# Minibinder design against a MarR family regulator

The target was a DNA-binding transcriptional regulator of the MarR family from Actinomycetes. The site combined a helix face rich in small residues, neighbouring strands and an arginine-rich stretch near the N-terminus.

Target sequence: MSADDRAARTDSSNARRASFRASREAEARVLLLIDGFSRKTTGPRTLEGRVKLAKLDFLLRYPRYLATVLASRGLREADREALDRQDSPLESRMMRYRYGPWDPSYFAVLGSLVGRGLIEVVPAEGTNALGYRTTESGAALADHFKEDGAFEDMVGRIMLLRRHLDLTGESLKKMLYDLPEVADATWHEELT

Starting 94-residue minibinder: EDEDDDDEEIDLEVEEENTLYITYYDSKGEEILSVATDLSEELSDELKESKKKKKFTKKQLKKLAQIIYIMLLPFDTKKEYTKMKKKIYKSLKK

Predicted starting complex, target first:
């Protein structure tokens, strides 16, 4: 069976399979992020609101922007140097060619984490908003990922997010509004 | 008030390999969004059985509502979440 025949048949059968679907990497990343905020020692043990999640996930994915945001918030020199080493200039430049923080496949990430019983949606205390936290199973899987070593840099960035940026979604939105790449290249519709 | 609640807004299919396909349609019946989400084996089996019986538990409806609400709306309020659960319940009872 040739590769051409296989490709042609998948095209004809993929009308439903054009659905947005999460990568395992994105699922692991978002699970770890939510788990980090589920283990806070002060305040609610949740990550409060989808706007906050999306903005923190953006900074988690792009260490350059995280370093920029943290520059005025007491970022230690060692942490700044670590973020600089973790940055991928090519990936940051290619951000224009991806969906922004509201990528529809991102919705698939959250849906799969809930459907697999790894996170849950809970009321955020003292607000009308909803929050996310890991379940017992999700926390255990997050611990497994932390032992892997491959996620060490990502876990470090999550700890920086929790230490410095456990803010409201509105505050994070305003903070990111000042970033040149975000201000110029918002969701694809405004790139001119 | 049933003007926008009786549209075919959501189509749910549980496939082999424990995947839930969720398709959202506009009022004209055109597909807006289709998402594939993973399910635990237990939840997948429960939903397939409940679909055959055309009877879903409150726990199942809550779980589905959480999955769909995360996907389709910014859900920073309990009010919007509760409205979505009611829409899902009505859709599944058809």
């Amino acid at each position: 069976m040739s590769a051409d025949d296989r490709a042609a048949r998948t095209d004809s059968s993929n009308a439903r399979r054009a659905s947005f679907r999460a990568s395992r990497e994105a699922e692991a990343r978002v699970l770890l992020l939510i788990d980090g905020f589920s283990r806070k020692t002060t305040g609610p043990r949740t990550l409060e609101g989808r706007v906050k999640l999306a903005k923190l996930d953006f900074l988690l994915r792009y260490p350059r922007y995280l370093a920029t945001v943290l520059a005025s918030r007491g970022l230690r020199e060692a942490d700044r140097e670590a973020l600089d080493r973790q940055d991928s200039p090519l990936e940051s430049r290619m951000m224009r060619y991806r969906y922004g923080p509201w990528d529809p496949s991102y919705f698939a990430v959250l849906g799969s984490l809930v459907g697999r019983g790894l996170i849950e949606v809970v009321p955020a205390e003292g607000t009308n908003a909803l929050g996310y936290r890991t379940t017992e199973s999700g926390a255990a899987l997050a611990d497994h990922f932390k032992e892997d070593g491959a996620f060490e840099d990502m876990v470090g960035r999550i700890m920086l997010l929790r230490r410095h940026l456990d803010l409201t979604g509105e505050s994070l939105k305003k903070m990111l509004y000042d970033l040149p790449e975000v201000a110029d290249a918002t969701w694809h519709e405004e790139l001119t | 008030e049933d003007e926008d609640d009786d549209d075919e807004e959501i189509d749910l299919e549980v496939e082999e390999e424990n995947t839930l396909y969720i398709t959202y349609y506009d009022s004209k019946g055109e597909e807006i969004l289709s998402v594939a989400t993973d399910l635990s084996e237990e939840l997948s089996d429960e939903l397939k059985e409940s679909k055959k019986k055309k009877k879903f538990t409150k726990k199942q409806l809550k779980k589905l509502a959480q999955i769909i609400y995360i996907m389709l709306l910014p859900f920073d309020t309990k009010k919007e979440y509760t409205k979505m659960k009611k829409k899902i319940y009505k859709s599944l009872k058809k």

Initially, the binder's third strand paired with the target's backbone at Phe20, and its second helix lay against target Gly111, Val114 and Val121. Every structure and binding effect here, however plausible, was computed and not measured. Each trial modified the baseline, meaning the best design up to that point.

## The binder's sheet and second helix

In trial 1, Thr23Asp/Ala36Ser/Leu73Pro outperformed the starting design in silico and became the baseline. Binder Thr23 had no steady partner, whereas Asp23 formed a hydrogen bond to target Ser13 and a salt bridge with Arg17, a natural fit for this basic patch. Ser36 only grazed target Arg17, and the strand pairing with Phe20 disappeared, but binder Thr37 gained hydrogen bonds to the target backbone at Gly111 and Ser112. Pro73 kept the leucine's backbone bond to target Arg50. No single substitution could be credited.

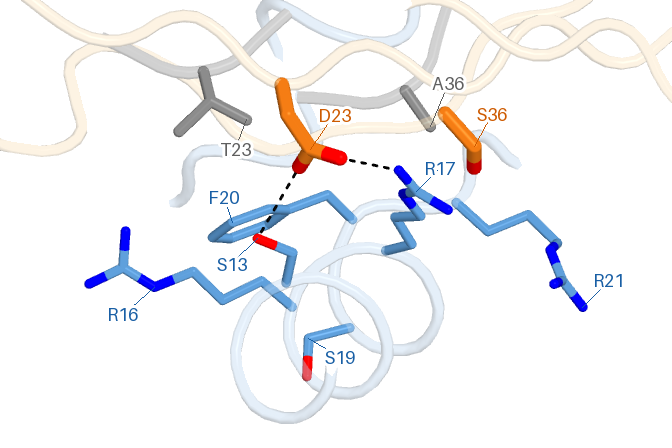
Ala36Ser and Thr23Asp near target Ser13, Arg17 and Phe20, with old side chains gray, new ones orange and target residues blue. The close-ups each come from a single predicted structure, whose polar contacts are dashed; only those that persist from model to model count as bonds in the text.

Trial 2, Thr19Ile/Lys62Asp/Ile70Val, was predicted to boost binding and was carried forward. The smaller Val70 gave up target Tyr132 but still touched Leu110 and Val114. Binder Gln66 and Tyr69 gained contacts with target Val121, so trimming the side chain may have let the helix settle against the target's strand. Ile19 merely brushed target Arg21, and position 62 had no steady partner before or after.

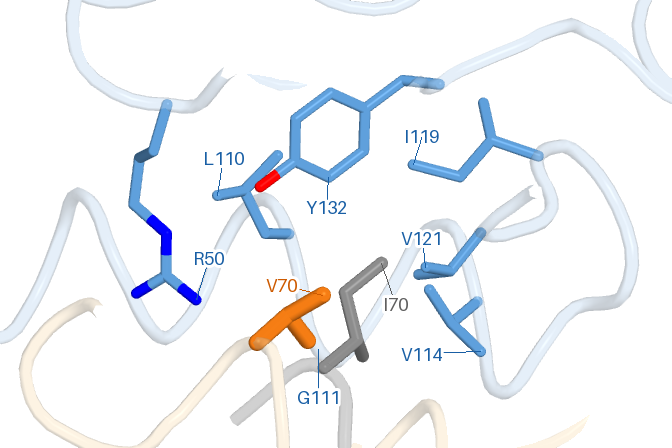
Ile70Val among target Leu110, Val114, Val121 and Tyr132.

Glu31Asp/Leu43Gly/Val70Leu scored far below the baseline in trial 3. No reliable complex was predicted, leaving no new contacts to inspect. Leucine might have fitted poorly where valine met target Leu110 and Val114, or glycine might have destabilised the binder's first helix. Binder Glu31 and Leu43 had both made only marginal target contact.

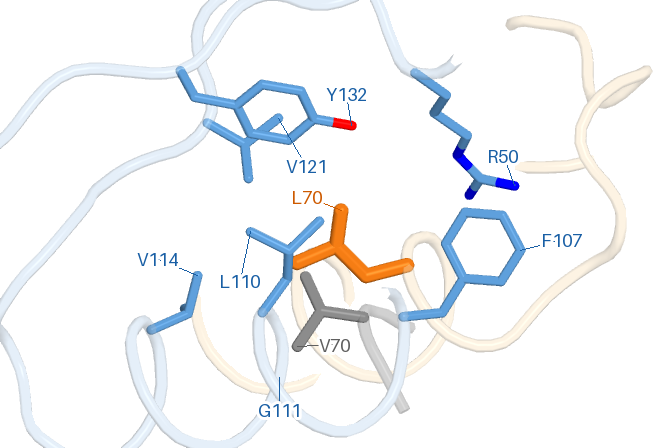
Val70Leu with target Phe107, Leu110 and Val114.

## Binder loops and the edges of the site

Computed binding went down sharply with Glu9Leu/Tyr25His/Ser40Tyr in trial 4. Binder Ser40 had made a backbone-to-backbone hydrogen bond with target Gly115. Tyr40 still lay against target Arg116 but lost that bond, and binder Asp38 lost its contacts with Ser112 and Arg116, suggesting that the ring displaced the loop. His25 dropped a faint contact with target Arg9, while binder position 9 stayed out of contact.

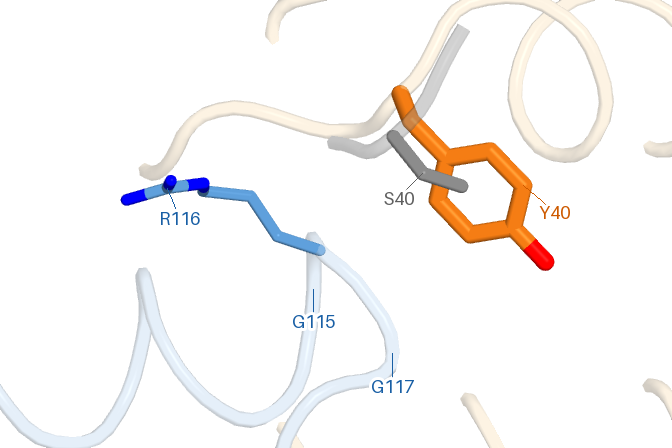
Ser40Tyr beside target Gly115 and Arg116.

In trial 5, Tyr81Ala alone underperformed the baseline in silico. The tyrosine, in the binder's third helix, had rested on target Leu130, which alanine did not reach. Hydrogen bonds from binder Lys78 to target Asn128 and from binder Asp38 to target Ser112 also vanished. The large side chain probably both covered the leucine and steadied the binder's position.

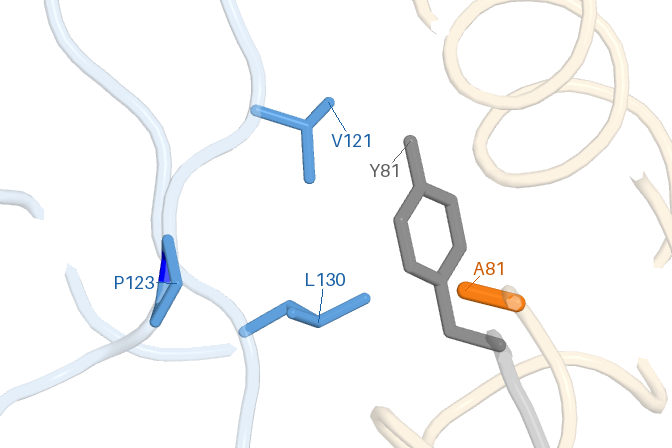
Tyr81Ala near target Val121, Pro123 and Leu130.

Trial 6 introduced Glu9Asp/Gly29Glu/Glu31Leu, which was predicted to diminish binding. Binder Asp9 gained a salt bridge with target Arg9, and Leu31 lay against target Arg16 where the glutamate had only grazed Arg9. However, Glu29 placed a negative charge near target Asp5, and binder Asp38 again lost its bond to Ser112. Those costs may have outweighed the new contacts.

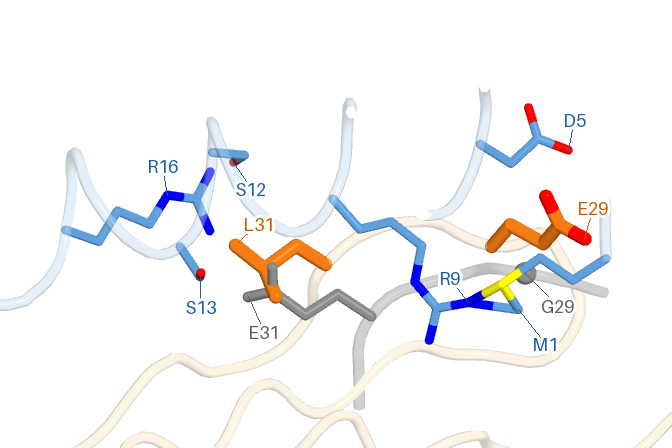
Glu31Leu and Gly29Glu near target Asp5, Arg9 and Arg16.

Ser40Leu/Leu43Pro, in trial 7, scored far below the baseline. The prediction gave no trustworthy placement of the binder. Both original residues had lain by target Gly115. Leucine could have crowded the loop, as tyrosine seemed to, and proline, which lacks a backbone amide hydrogen, could have disrupted the binder's first helix.

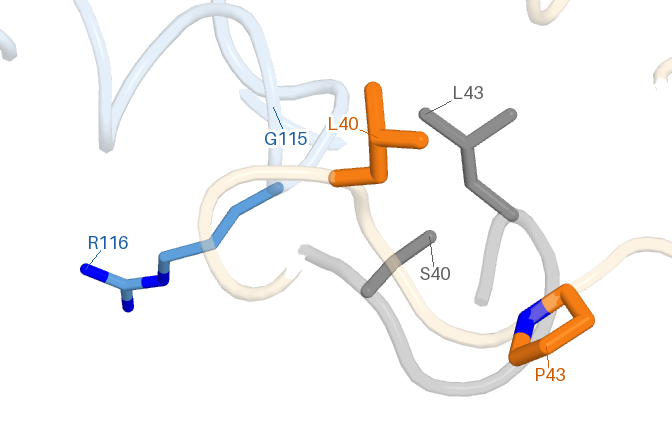
Ser40Leu and Leu43Pro near target Gly115 and Arg116, with the variant laid onto the earlier design's pose.

With Tyr25Ile/Leu43Lys/Val70Thr in trial 8, computed binding fell steeply. Again no dependable pose emerged. Threonine resembles valine in shape but would bring a hydroxyl to nonpolar target Leu110 and Val114, and Ile25 removed a ring that had grazed target Arg9. Binder Leu43 had also been replaced in trials 3 and 7, hinting at a role in the binder's fold, though it was never changed alone.

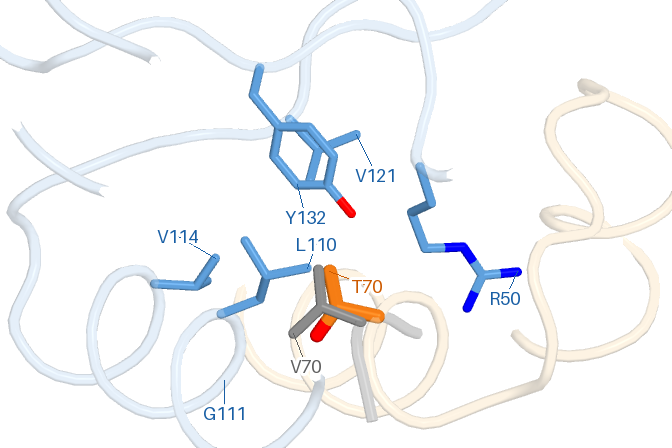
Val70Thr with target Leu110, Val114 and Tyr132.

## The target's strands and the region around its Arg50

Trial 9, Val35Gln/Tyr69Asp/Lys78Ile, underperformed in silico. Binder Asp69 gained a salt bridge with target Arg50 but surrendered the tyrosine's contacts with Val121 and Leu130, possibly a poor exchange on that nonpolar surface. Ile78 kept the lysine's contacts with target Pro123 and Asn128 but lost its hydrogen bonds to the backbone of Ala124 and Thr127. Gln35 met target Phe20, whereas the valine had just brushed Arg17.

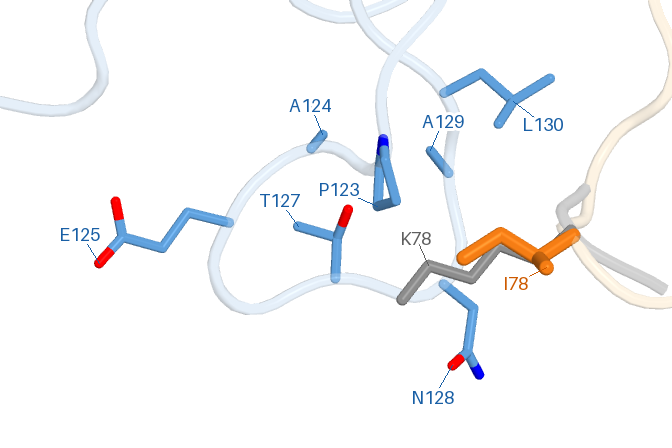
Lys78Ile beside target Pro123, Ala124, Thr127 and Asn128.

Asp11Glu/Glu31Phe/Tyr81Arg was predicted to diminish binding greatly in trial 10. Binder Glu11 turned a faint contact with target Arg6 into a salt bridge, Phe31 lay against target Ser13 and Arg16, and Arg81 still touched target Leu130. Yet binder Lys78 lost contact with target Pro123 and Thr127, and binder Gln66 with Glu120. Arginine may have supported this edge less well than tyrosine, but the contacts did not fully explain so large a drop.

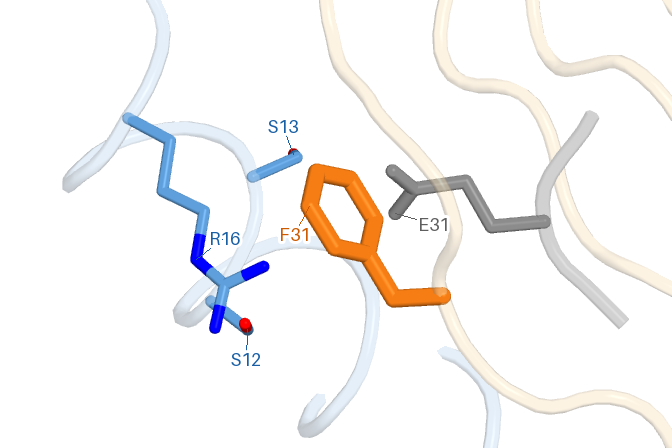
Glu31Phe near target Ser12, Ser13 and Arg16.

In trial 11, Leu72Ser/Lys78Leu scored above the baseline and replaced it. Binder Ser72 preserved the backbone hydrogen bond to target Arg50. Leu78 kept the contact with target Pro123 and the backbone pairing with Asn128, while dropping the lysine's other contacts. Leucine suits a proline ring chemically, but no new contact accounted for the gain, and either substitution could have been responsible.

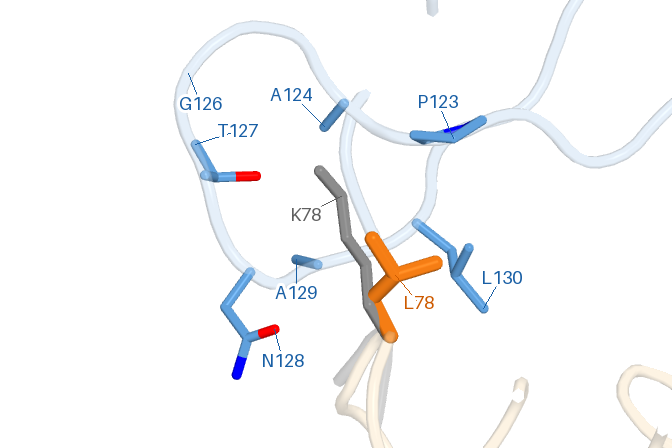
Lys78Leu beside target Pro123, Thr127 and Asn128.

Computed binding went up with Pro74Asn in trial 12, and this variant became the baseline. The proline had rested against target Arg50 and Trp102, while the asparagine made a backbone hydrogen bond to Arg50. Binder Pro73 gained contact with target Phe107 and Tyr69 with Tyr132, although binder Ile67 left Gly115. Removing the second of two consecutive prolines plausibly freed the loop to fit around the arginine.

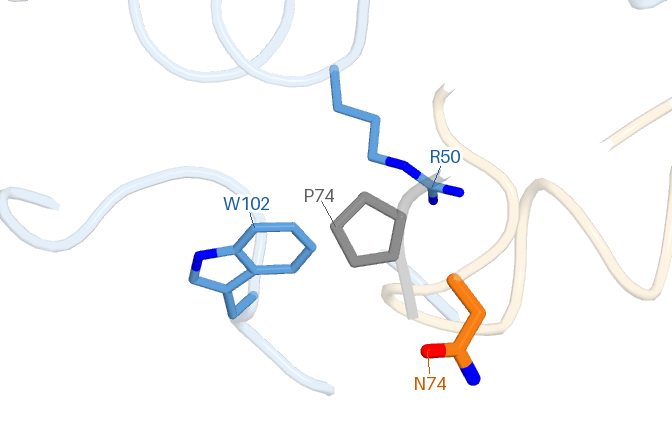
Pro74Asn next to target Arg50 and Trp102.

## Around target Val114 and Gly115

Trial 13, Asp11Glu/Lys58Asp/Lys63Thr, scored about level with the baseline and was not kept. Binder Lys63 had lain against target Val114, which the shorter threonine scarcely reached, and binder Met71 lost contact with target Phe107. Neither Glu11 nor Asp58 had a steady partner. The lysine's contact therefore seemed dispensable.

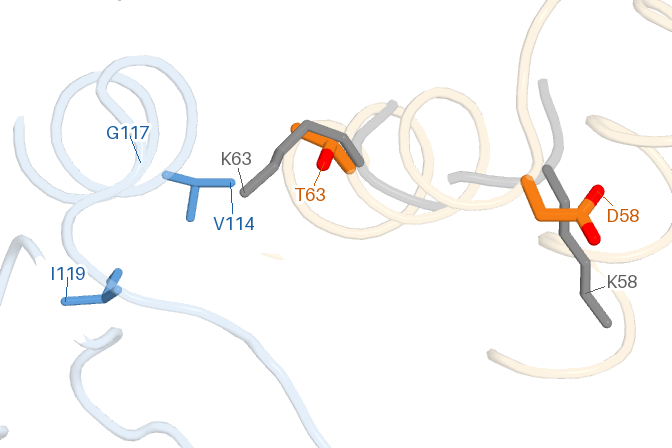
Lys63Thr and Lys58Asp with target Val114, Gly117 and Ile119.

Leu39Met/Ser40Phe/Leu78Tyr underperformed by a wide margin in silico in trial 14. The binder shifted: Met39 left target Gly115 and only grazed Phe20, Phe40 kept none of the serine's contacts, and binder Thr37 lost its hold on target Gly111. Tyr78 retained the leucine's contacts and added target Leu130. As in trials 4 and 7, bulk at position 40 was a likely but unisolated cause.

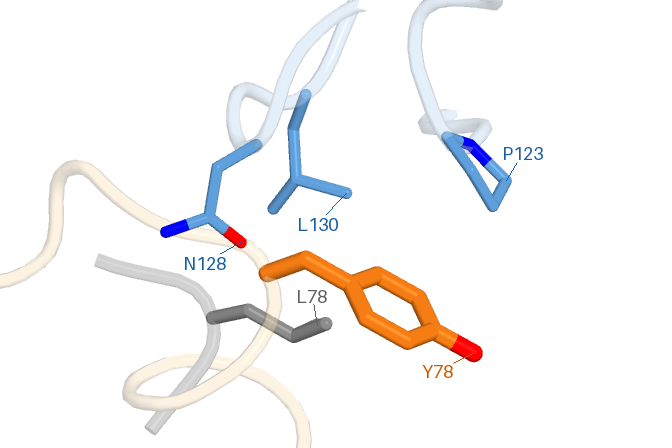
Leu78Tyr near target Pro123, Asn128 and Leu130.

In trial 15, Asp11Glu/Leu39Ile left computed binding essentially unchanged, so the baseline stood. Binder Ile39 covered target Gly115 as leucine had, and Glu11, like the aspartate, only brushed target Arg6. Binder Lys63 gained a hydrogen bond to the backbone of target Val114, with no evident benefit.

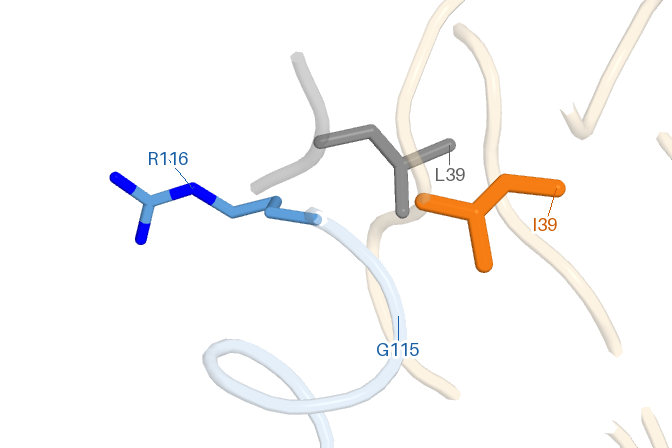
Leu39Ile beside target Gly115 and Arg116.

Asp6Val/Leu39Ile performed on a par with the baseline in silico in trial 16 and was not adopted. Binder position 6 had no steady partner with either residue. Ile39 again met target Gly115, and the same Lys63 bond appeared, suggesting that leucine and isoleucine were interchangeable here.

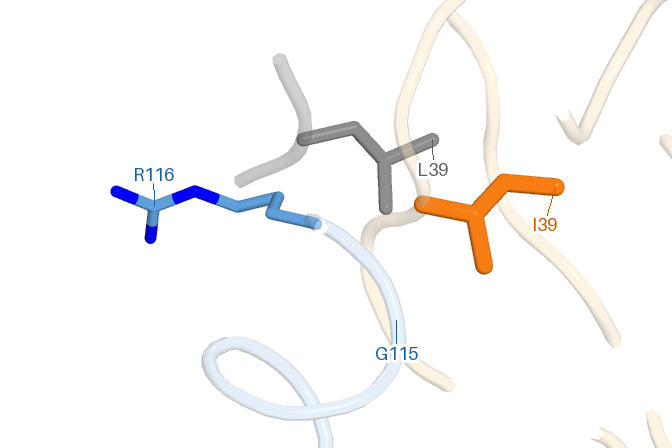
Leu39Ile with target Gly115 and Arg116.

## The interface as a whole

The best design came from trial 12 and carried Thr19Ile/Thr23Asp/Ala36Ser/Lys62Asp/Ile70Val/Leu72Ser/Leu73Pro/Pro74Asn/Lys78Leu. It scored far above the starting design, with a confidently predicted interface.

Final sequence: EDEDDDDEEIDLEVEEENILYIDYYDSKGEEILSVSTDLSEELSDELKESKKKKKFTKKQLDKLAQIIYVMSPNFDTLKEYTKMKKKIYKSLKK

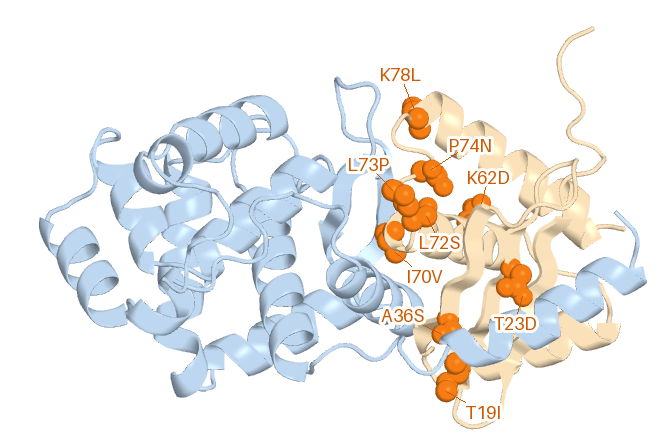
The final complex, with the target pale blue, the binder pale orange and side chains that differ from the start as orange spheres.

The predictions favored a close fit to the target helix spanning Phe107 to Arg116. Binder Thr37 and Asp38 supplied hydrogen bonds at Gly111 and Ser112, while leucine or isoleucine at binder position 39 and a small serine at 40 met Gly115. Compact, nonpolar binder Val70 sat on target Leu110 and Val114, with Met71 and Pro73 on Phe107.

On the target's strands, they favored nonpolar cover: binder Tyr69 over Val121, Leu130 and Tyr132, Tyr81 on Leu130, and Leu78 on Pro123. Target Arg50 was served by backbone hydrogen bonds from binder Tyr69, Ser72 and Asn74 and a salt bridge from Asp76, with asparagine preferred to proline at 74.

The clearest substitution to avoid was alanine at binder position 81. The predictions also disfavored variants with bulk at 40, a replacement for Leu43, aspartate at 69, or leucine or threonine at 70, although those changes always came with others. Extra salt bridges to the target's arginines did not by themselves ensure better computed binding.